# Designing a nanobody against enoyl-CoA hydratase

The target is enoyl-CoA hydratase from leotiomyceta: MSLQTAEQPNLIVSTTDDGIAILEMNRPRKRNALSQAFIDELTAALRHIDRTPTTFAVILTSSGPFSAGADLTELGALTTAEATRVGWLKDLDDAFSSFRKPILAAVRGFALGGGFELALMCDMIYASADARFGFPEITLGTLPGAGGTQRLTKTIGKQKAMELILTGTTTSATEMERLGVVNRVASSEEDVLEVAKTVARSIASFSAPAIGLAKQAVLAAETTTLKAGLEIERALYYSSFSLEDCREGVTAFKEKRKANVQHR

The starting nanobody, numbered sequentially along its chain: QVQLVESGGGMVQPGGSLRLSCAASGFNLYYYNMSWVRRAPGKGPEWVSDIIAGLDVTWYADSVKGRFTISRDNAKNTLYLQMNSLKPEDTALYYCARIELNDDPDSDHWGQGTQVTVSS

Computed backbone of the complex, before any changes:
Amino acid sequence: MSLQTAEQPNLIVSTTDDGIAILEMNRPRKRNALSQAFIDELTAALRHIDRTPTTFAVILTSSGPFSAGADLTELGALTTAEATRVGWLKDLDDAFSSFRKPILAAVRGFALGGGFELALMCDMIYASADARFGFPEITLGTLPGAGGTQRLTKTIGKQKAMELILTGTTTSATEMERLGVVNRVASSEEDVLEVAKTVARSIASFSAPAIGLAKQAVLAAETTTLKAGLEIERALYYSSFSLEDCREGVTAFKEKRKANVQHR
Amino acid sequence: QVQLVESGGGMVQPGGSLRLSCAASGFNLYYYNMSWVRRAPGKGPEWVSDIIAGLDVTWYADSVKGRFTISRDNAKNTLYLQMNSLKPEDTALYYCARIELNDDPDSDHWGQGTQVTVSS
């Protein structure tokens, strides 16, 4: 018996009038498990959005729970040799790592295993009050394989990350907010998607190329020493001086008026 | 080999309570994602609640949140749905399901269901 009551695509893509793309994972009956086919749909959508000039930010969300993680049938079928040969989960990580626009996760239900890793691939995470997070992979005799050991540890530090990963325990949205993983927990009266939309709209009101440069600069901190990161920041900063939006922003500020953003 | 047998349904007045049971055999239900799903007369299936394999993570449809509680007793290999503050809208055939997290919709296992009727 299927929980699906109408024909709907596995990934619902929509765009608001003000240029916010909403990627809704729509396999709730399978708890939005990350099969290769579903990963292919996500990565294709991101590639398309990244090249769409009228889309300024992305929200990744779900009908039903955010995601239960990797497709266990596909995971159970892999040997070390085959996983290495095909680069299991590398394509998902590459797609998010190369994405140049802001991407926000709006999490409801749960984000577990690969599902939590998917949320961590986003630039910001907003969560409903009842949302749960965790890395249960140790209970299967494995570990987070899509960046969880790295991104979680860089965010919350070794000791707390070690506890979560080695015990496989889940954690509340409130605790993840306290640890700095979740940017804000929506109250029980708020829709987490609307919370994320408010933030995305604010970001989309600014110069898209400037937002892109700023995102690149923040991300450089994850992959460089401080000294190397400062050199990258400086180059991106000086690059922003050639933007028409930068000139307009400075002029509008001096004239005490709202800048006319042209995204160039 | 895999079997799921629901019980505990019946007729109850609005505001009442029922506890549904799902006896599992042929597998250890602790290690599997288990769900309750209901089908009201003339409607398609509606997901009600999940309990996640090996974890204390539960999740509920908005229509039942705060009134229904999913749980399991690993010693009895039995899944439960405690239903409180029942409403006429809760009238449905309730199914226990073992959900396989894959692309194959036919890989899931279902019980035959137990009827819950809420009426004065």

All structures and outcomes here are computed rather than measured, so real binding may differ.

Round 1. The binder changes serine 35 to alanine and isoleucine 99 to glutamate. Its Ser35 hydrogen-bonds to target Arg31, which Ile99 only grazes. The substitutions seem to hurt predicted binding. Glu99 forms salt bridges with target Lys30 and Arg31, but the serine's bond and several CDR3 loop contacts disappear, perhaps outweighing the gain.

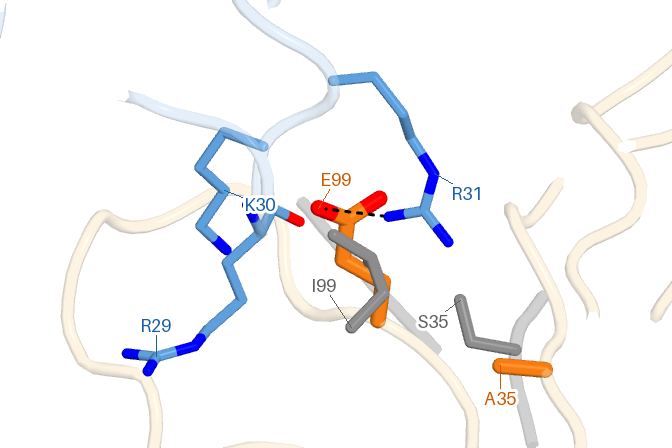
Serine 35 to alanine and isoleucine 99 to glutamate, old side chains gray and new orange, with target Arg29, Lys30 and Arg31 in blue. In every panel, a dashed line is a polar contact in that particular model; a bond that most other predictions lack is treated as absent in the text.

Round 2. The substitutions are isoleucine 52 to leucine and aspartate 108 to asparagine. Ile52 rests against target Phe110 and Leu112, while Asp108 pairs with target Arg29 and Lys30. The prediction is a regression from the incumbent, still the starting design. No reliable pose emerges, though neutralizing Asp108 plausibly costs its salt bridges.

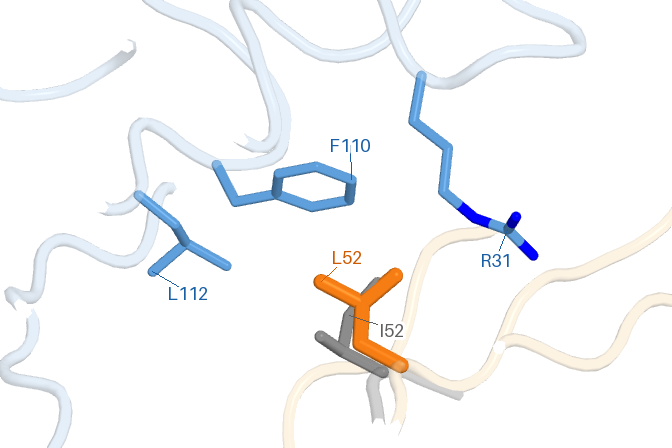
Isoleucine 52 to leucine, near target Arg31, Phe110 and Leu112.

Round 3. The binder changes serine 35 to arginine and aspartate 103 to asparagine. The serine bonds to target Arg31, and Asp103 to target Arg27 and Ser35. Once both are introduced, predicted binding becomes much weaker. The pose is uncertain, but a more positive binder may suit these arginines poorly.

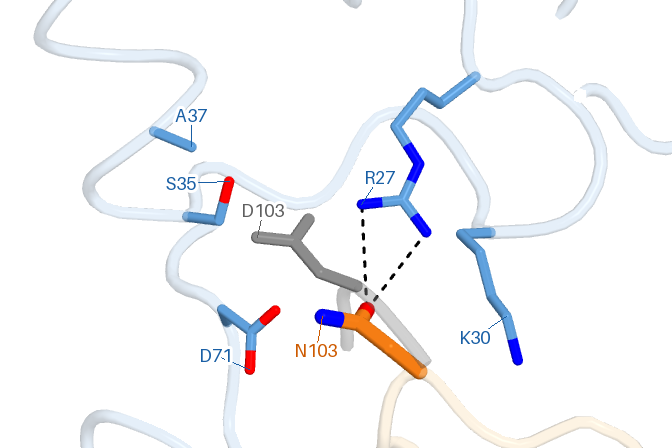
Aspartate 103 to asparagine, near target Arg27, Ser35 and Asp71.

Round 4. This round combines isoleucine 52 to leucine, aspartate 103 to arginine and aspartate 104 to glutamate. On the target, Ile52 touches Phe110 and Leu112, Asp103 pairs with Arg27, and Asp104 has a backbone hydrogen bond with Lys30. The modelled consequence is greatly weakened binding. Without a dependable pose, repulsion between Arg103 and target Arg27 is only a guess.

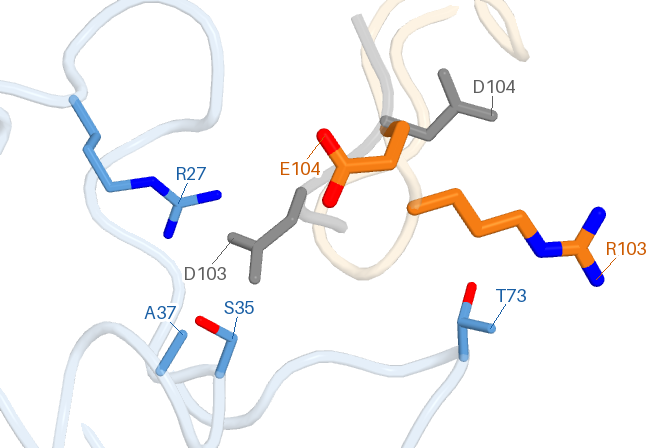
Aspartate 103 to arginine and aspartate 104 to glutamate, overlaid on the incumbent's pose near target Arg27, Ser35 and Thr73.

Round 5. CDR3 changes leucine 101 to isoleucine and proline 105 to aspartate. Leu101 lies against target Lys30 and Arg31 and bonds backbone to backbone with Leu72; Pro105 skims target Arg29 and Lys30. In silico, this looks like an upgrade, and both substitutions carry forward. Ile101 keeps the backbone bond and nestles among target Arg31, Ala33, Ala68 and Leu72, while Asp105 forms salt bridges with target Arg27 and Arg29. Better packing, charge pairing or both could be responsible.

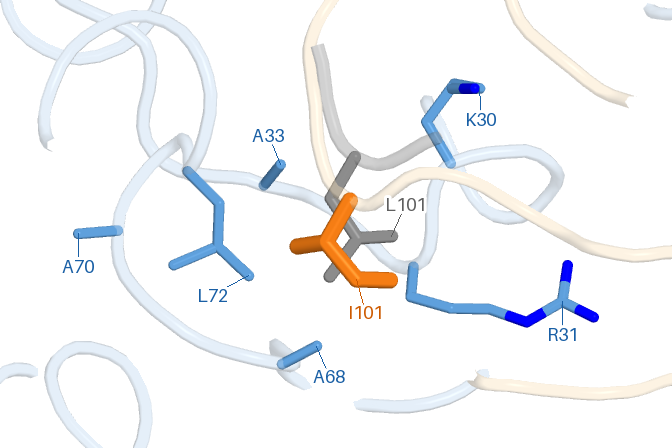
Leucine 101 to isoleucine, near target Arg31, Ala33, Ala68 and Leu72.

Round 6. The binder changes serine 35 to threonine, valine 57 to aspartate and asparagine 102 to threonine. The serine bonds to target Arg31, Val57 touches target Phe110, Arg132 and Thr170, and Asn102 hydrogen-bonds to target Lys30 and Thr73. The modelled complex appears far less stable than the incumbent. Asp57 gains a salt bridge to Arg132, but Thr35 loses the Arg31 bond and Thr102 trades Lys30 for target Asp71. The branched threonines may fit poorly.

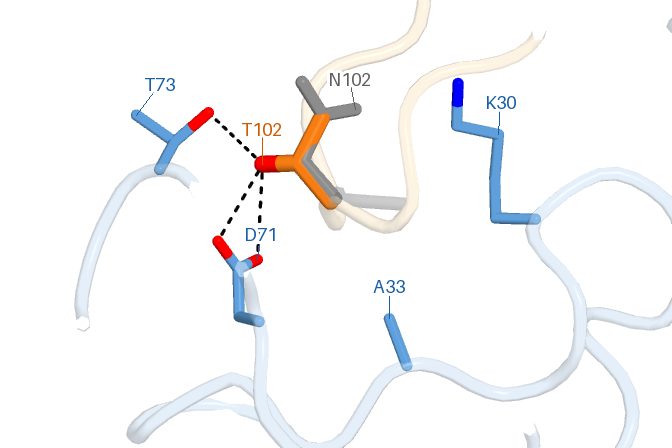
Asparagine 102 to threonine, near target Lys30, Asp71 and Thr73.

Round 7. Next come tryptophan 59 to leucine and asparagine 102 to tyrosine. Trp59 covers target Gly64, Pro65 and Gly109, and Asn102 bonds to target Lys30 and Thr73. The pair seems to hurt predicted binding badly. The model cannot place this variant reliably; losing a broad ring at 59 or crowding position 102 might explain the drop.

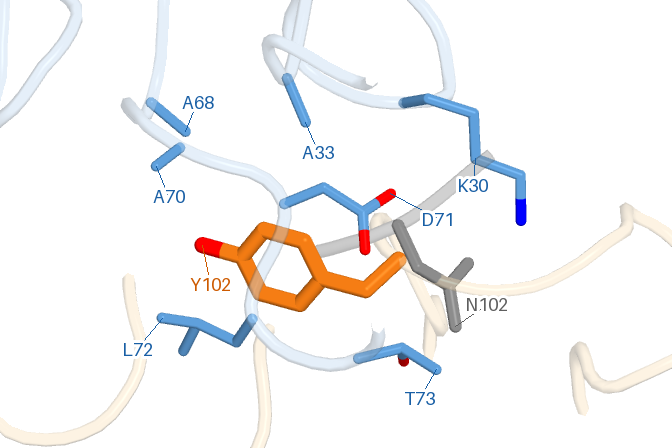
Asparagine 102 to tyrosine, near target Lys30, Asp71 and Thr73.

Round 8. The substitutions are asparagine 102 to threonine and aspartate 105 to methionine. Asn102 links target Lys30 and Thr73, while Asp105 pairs with target Arg27 and Arg29. The computed result is a large regression. Both new residues make only glancing contact, and Asp104 loses its bond to Lys30, suggesting that this polar network matters.

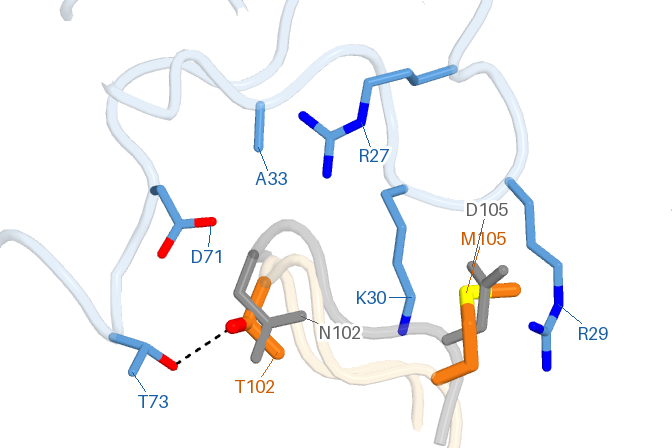
Asparagine 102 to threonine and aspartate 105 to methionine, near target Arg27, Arg29, Lys30 and Thr73.

Round 9. The binder changes leucine 55 to isoleucine and glutamate 100 to tryptophan. Leu55 touches target Pro136 and Thr170, and Glu100 has a backbone hydrogen bond with target Lys30. With both introduced, the nanobody is expected to bind far more weakly. There is no trustworthy pose to explain why.

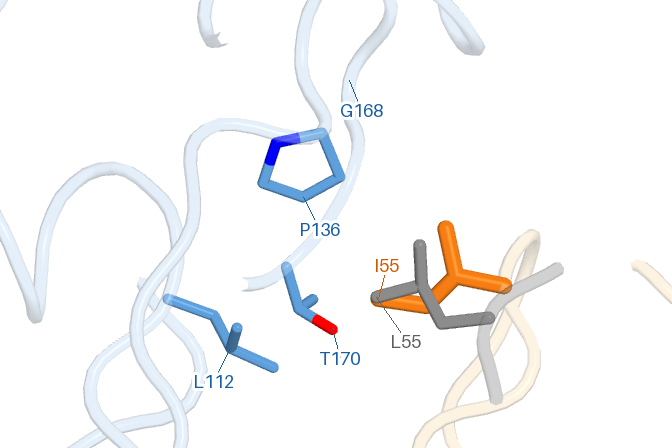
Leucine 55 to isoleucine, near target Pro136 and Thr170.

Round 10. This round pairs asparagine 33 to phenylalanine with aspartate 103 to tryptophan. Asn33 has no steady partner, while Asp103 bonds to target Arg27, Ser35 and Asp71. The predicted consequence is strengthened binding, giving a new incumbent. Phe33 meets target Ala68 and Phe110, and Trp103 spreads across target Asn10, Arg27, Ala33, Ser35 and Phe38. The added packing probably offsets the lost Arg27 salt bridge.

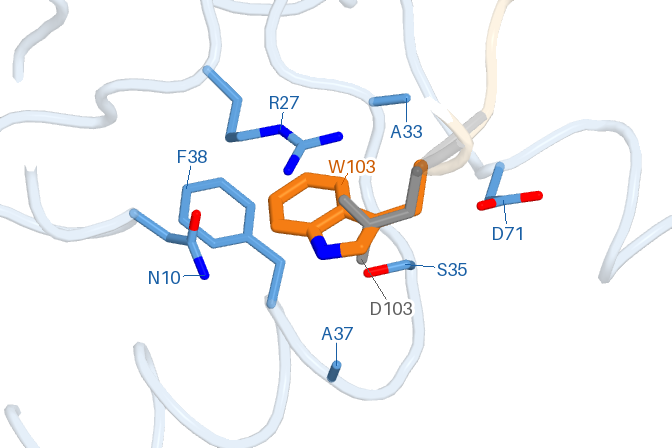
Aspartate 103 to tryptophan, near target Asn10, Arg27, Ser35 and Phe38.

Round 11. The substitutions are isoleucine 52 to leucine, isoleucine 101 to leucine and tryptophan 103 to aspartate. Ile52 touches target Phe110 and Leu112, Ile101 meets target Arg31, Ala68 and Leu72, and Trp103 covers the patch around target Phe38. Computationally, this looks like a downgrade. Both leucines keep those partners, but Asp103 covers less surface and Ile99 slips off Arg31, so reduced packing may be responsible.

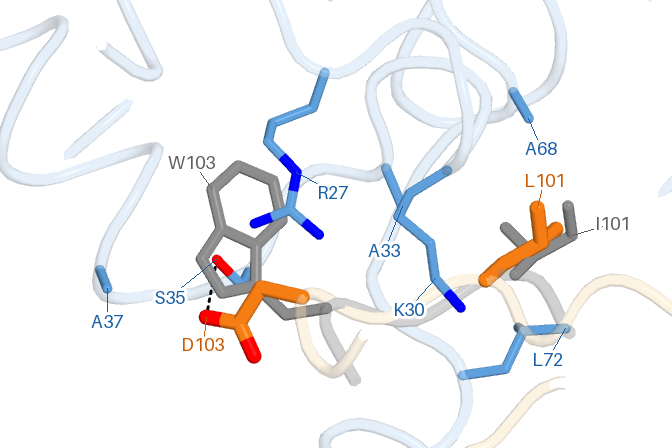
Isoleucine 101 to leucine and tryptophan 103 to aspartate, near target Arg27, Ser35, Ala68 and Leu72.

Round 12. The binder changes tryptophan 59 to tyrosine and serine 107 to asparagine. Trp59 lies over target Gly64, Pro65 and Gly109, while Ser107 brushes target Lys30. Carrying both, the predicted complex appears much less stable. Tyr59 keeps those contacts and adds target Phe110, and Asn107 finds no steady partner. The cost may lie at Ile101, which loses hold of target Ala68 and Leu72.

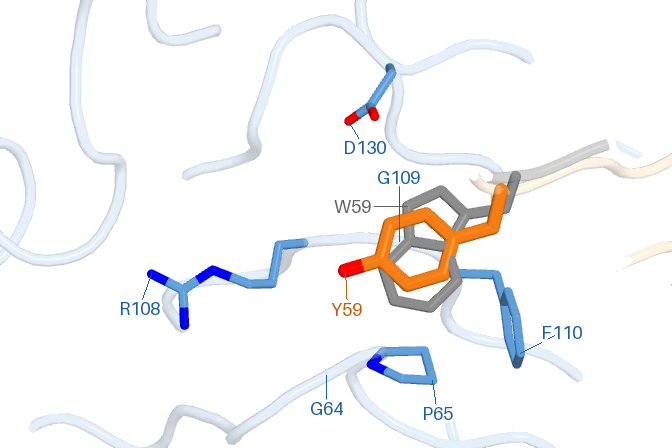
Tryptophan 59 to tyrosine, near target Gly64, Pro65, Gly109 and Phe110.

Round 13. This round combines phenylalanine 33 to tyrosine, isoleucine 99 to tyrosine and glutamate 100 to phenylalanine. On the target, Phe33 touches Ala68 and Phe110, Ile99 touches Arg31, and Glu100 bonds to Lys30. The changes seem to hurt predicted binding severely. The pose is unresolved, though extra bulk or a lost negative charge could be at fault.

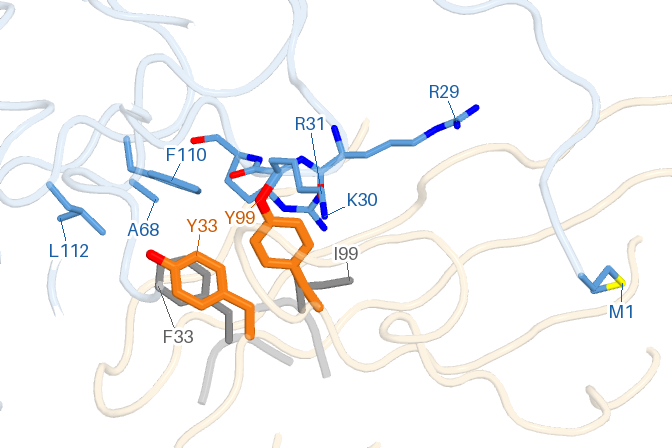
Phenylalanine 33 and isoleucine 99 each to tyrosine, near target Arg31, Ala68 and Phe110.

Round 14. The substitutions are glycine 54 to serine, valine 57 to aspartate and tryptophan 103 to aspartate. Gly54 has no steady contact, Val57 touches target Arg132 and Thr170, and Trp103 covers target Arg27, Phe38 and their neighbors. The prediction is an improvement on the incumbent, and all three are kept. Ser54 reaches target Thr139, Asp57 pairs with Arg132 and hydrogen-bonds to Thr170, and Asp103 regains the Arg27 salt bridge. Charge matching plausibly helps, but both aspartates also appear in losing variants, so accompanying substitutions seem to matter.

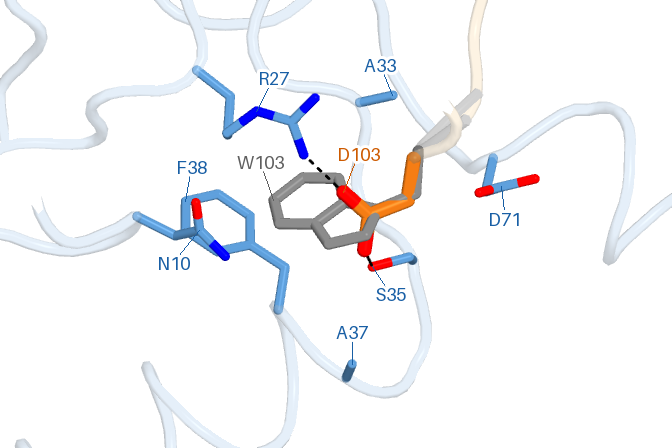
Tryptophan 103 to aspartate, near target Arg27, Ser35 and Asp71.

Round 14 gives the best design, predicted to bind far better than the start: QVQLVESGGGMVQPGGSLRLSCAASGFNLYYYFMSWVRRAPGKGPEWVSDIIASLDDTWYADSVKGRFTISRDNAKNTLYLQMNSLKPEDTALYYCARIEINDDDDSDHWGQGTQVTVSS

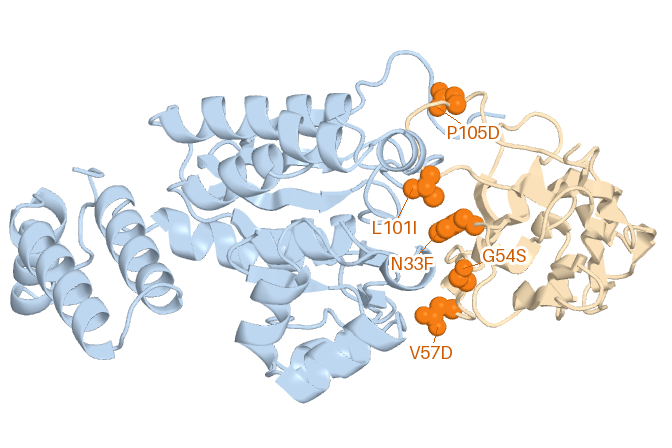
The final complex, target pale blue and binder pale orange, with substituted Phe33, Ser54, Asp57, Ile101 and Asp105 as orange spheres.

The predictions favor acidic side chains facing the target's basic ones: binder Asp103, Asp105 and Asp108 along Arg27, Arg29 and Lys30, Asp50 at Arg31, and Asp57 at Arg132. Position 103 also accommodates tryptophan, apparently trading charge for packing. Hydrophobic contact comes from binder Phe33, Ile52 and Trp59 around target Phe110 and Leu112, and from Ile101 against target Ala68 and Leu72. The binder's small, polar Ser35 and Asn102 supply hydrogen bonds.

The predictions disfavor variants that replace those two hydrogen bonders or Trp59, add arginine near the basic patch, neutralize Asp105 or Asp108, or put aromatics at 99 and 100. Because every round combines substitutions, each single-position preference remains an inference.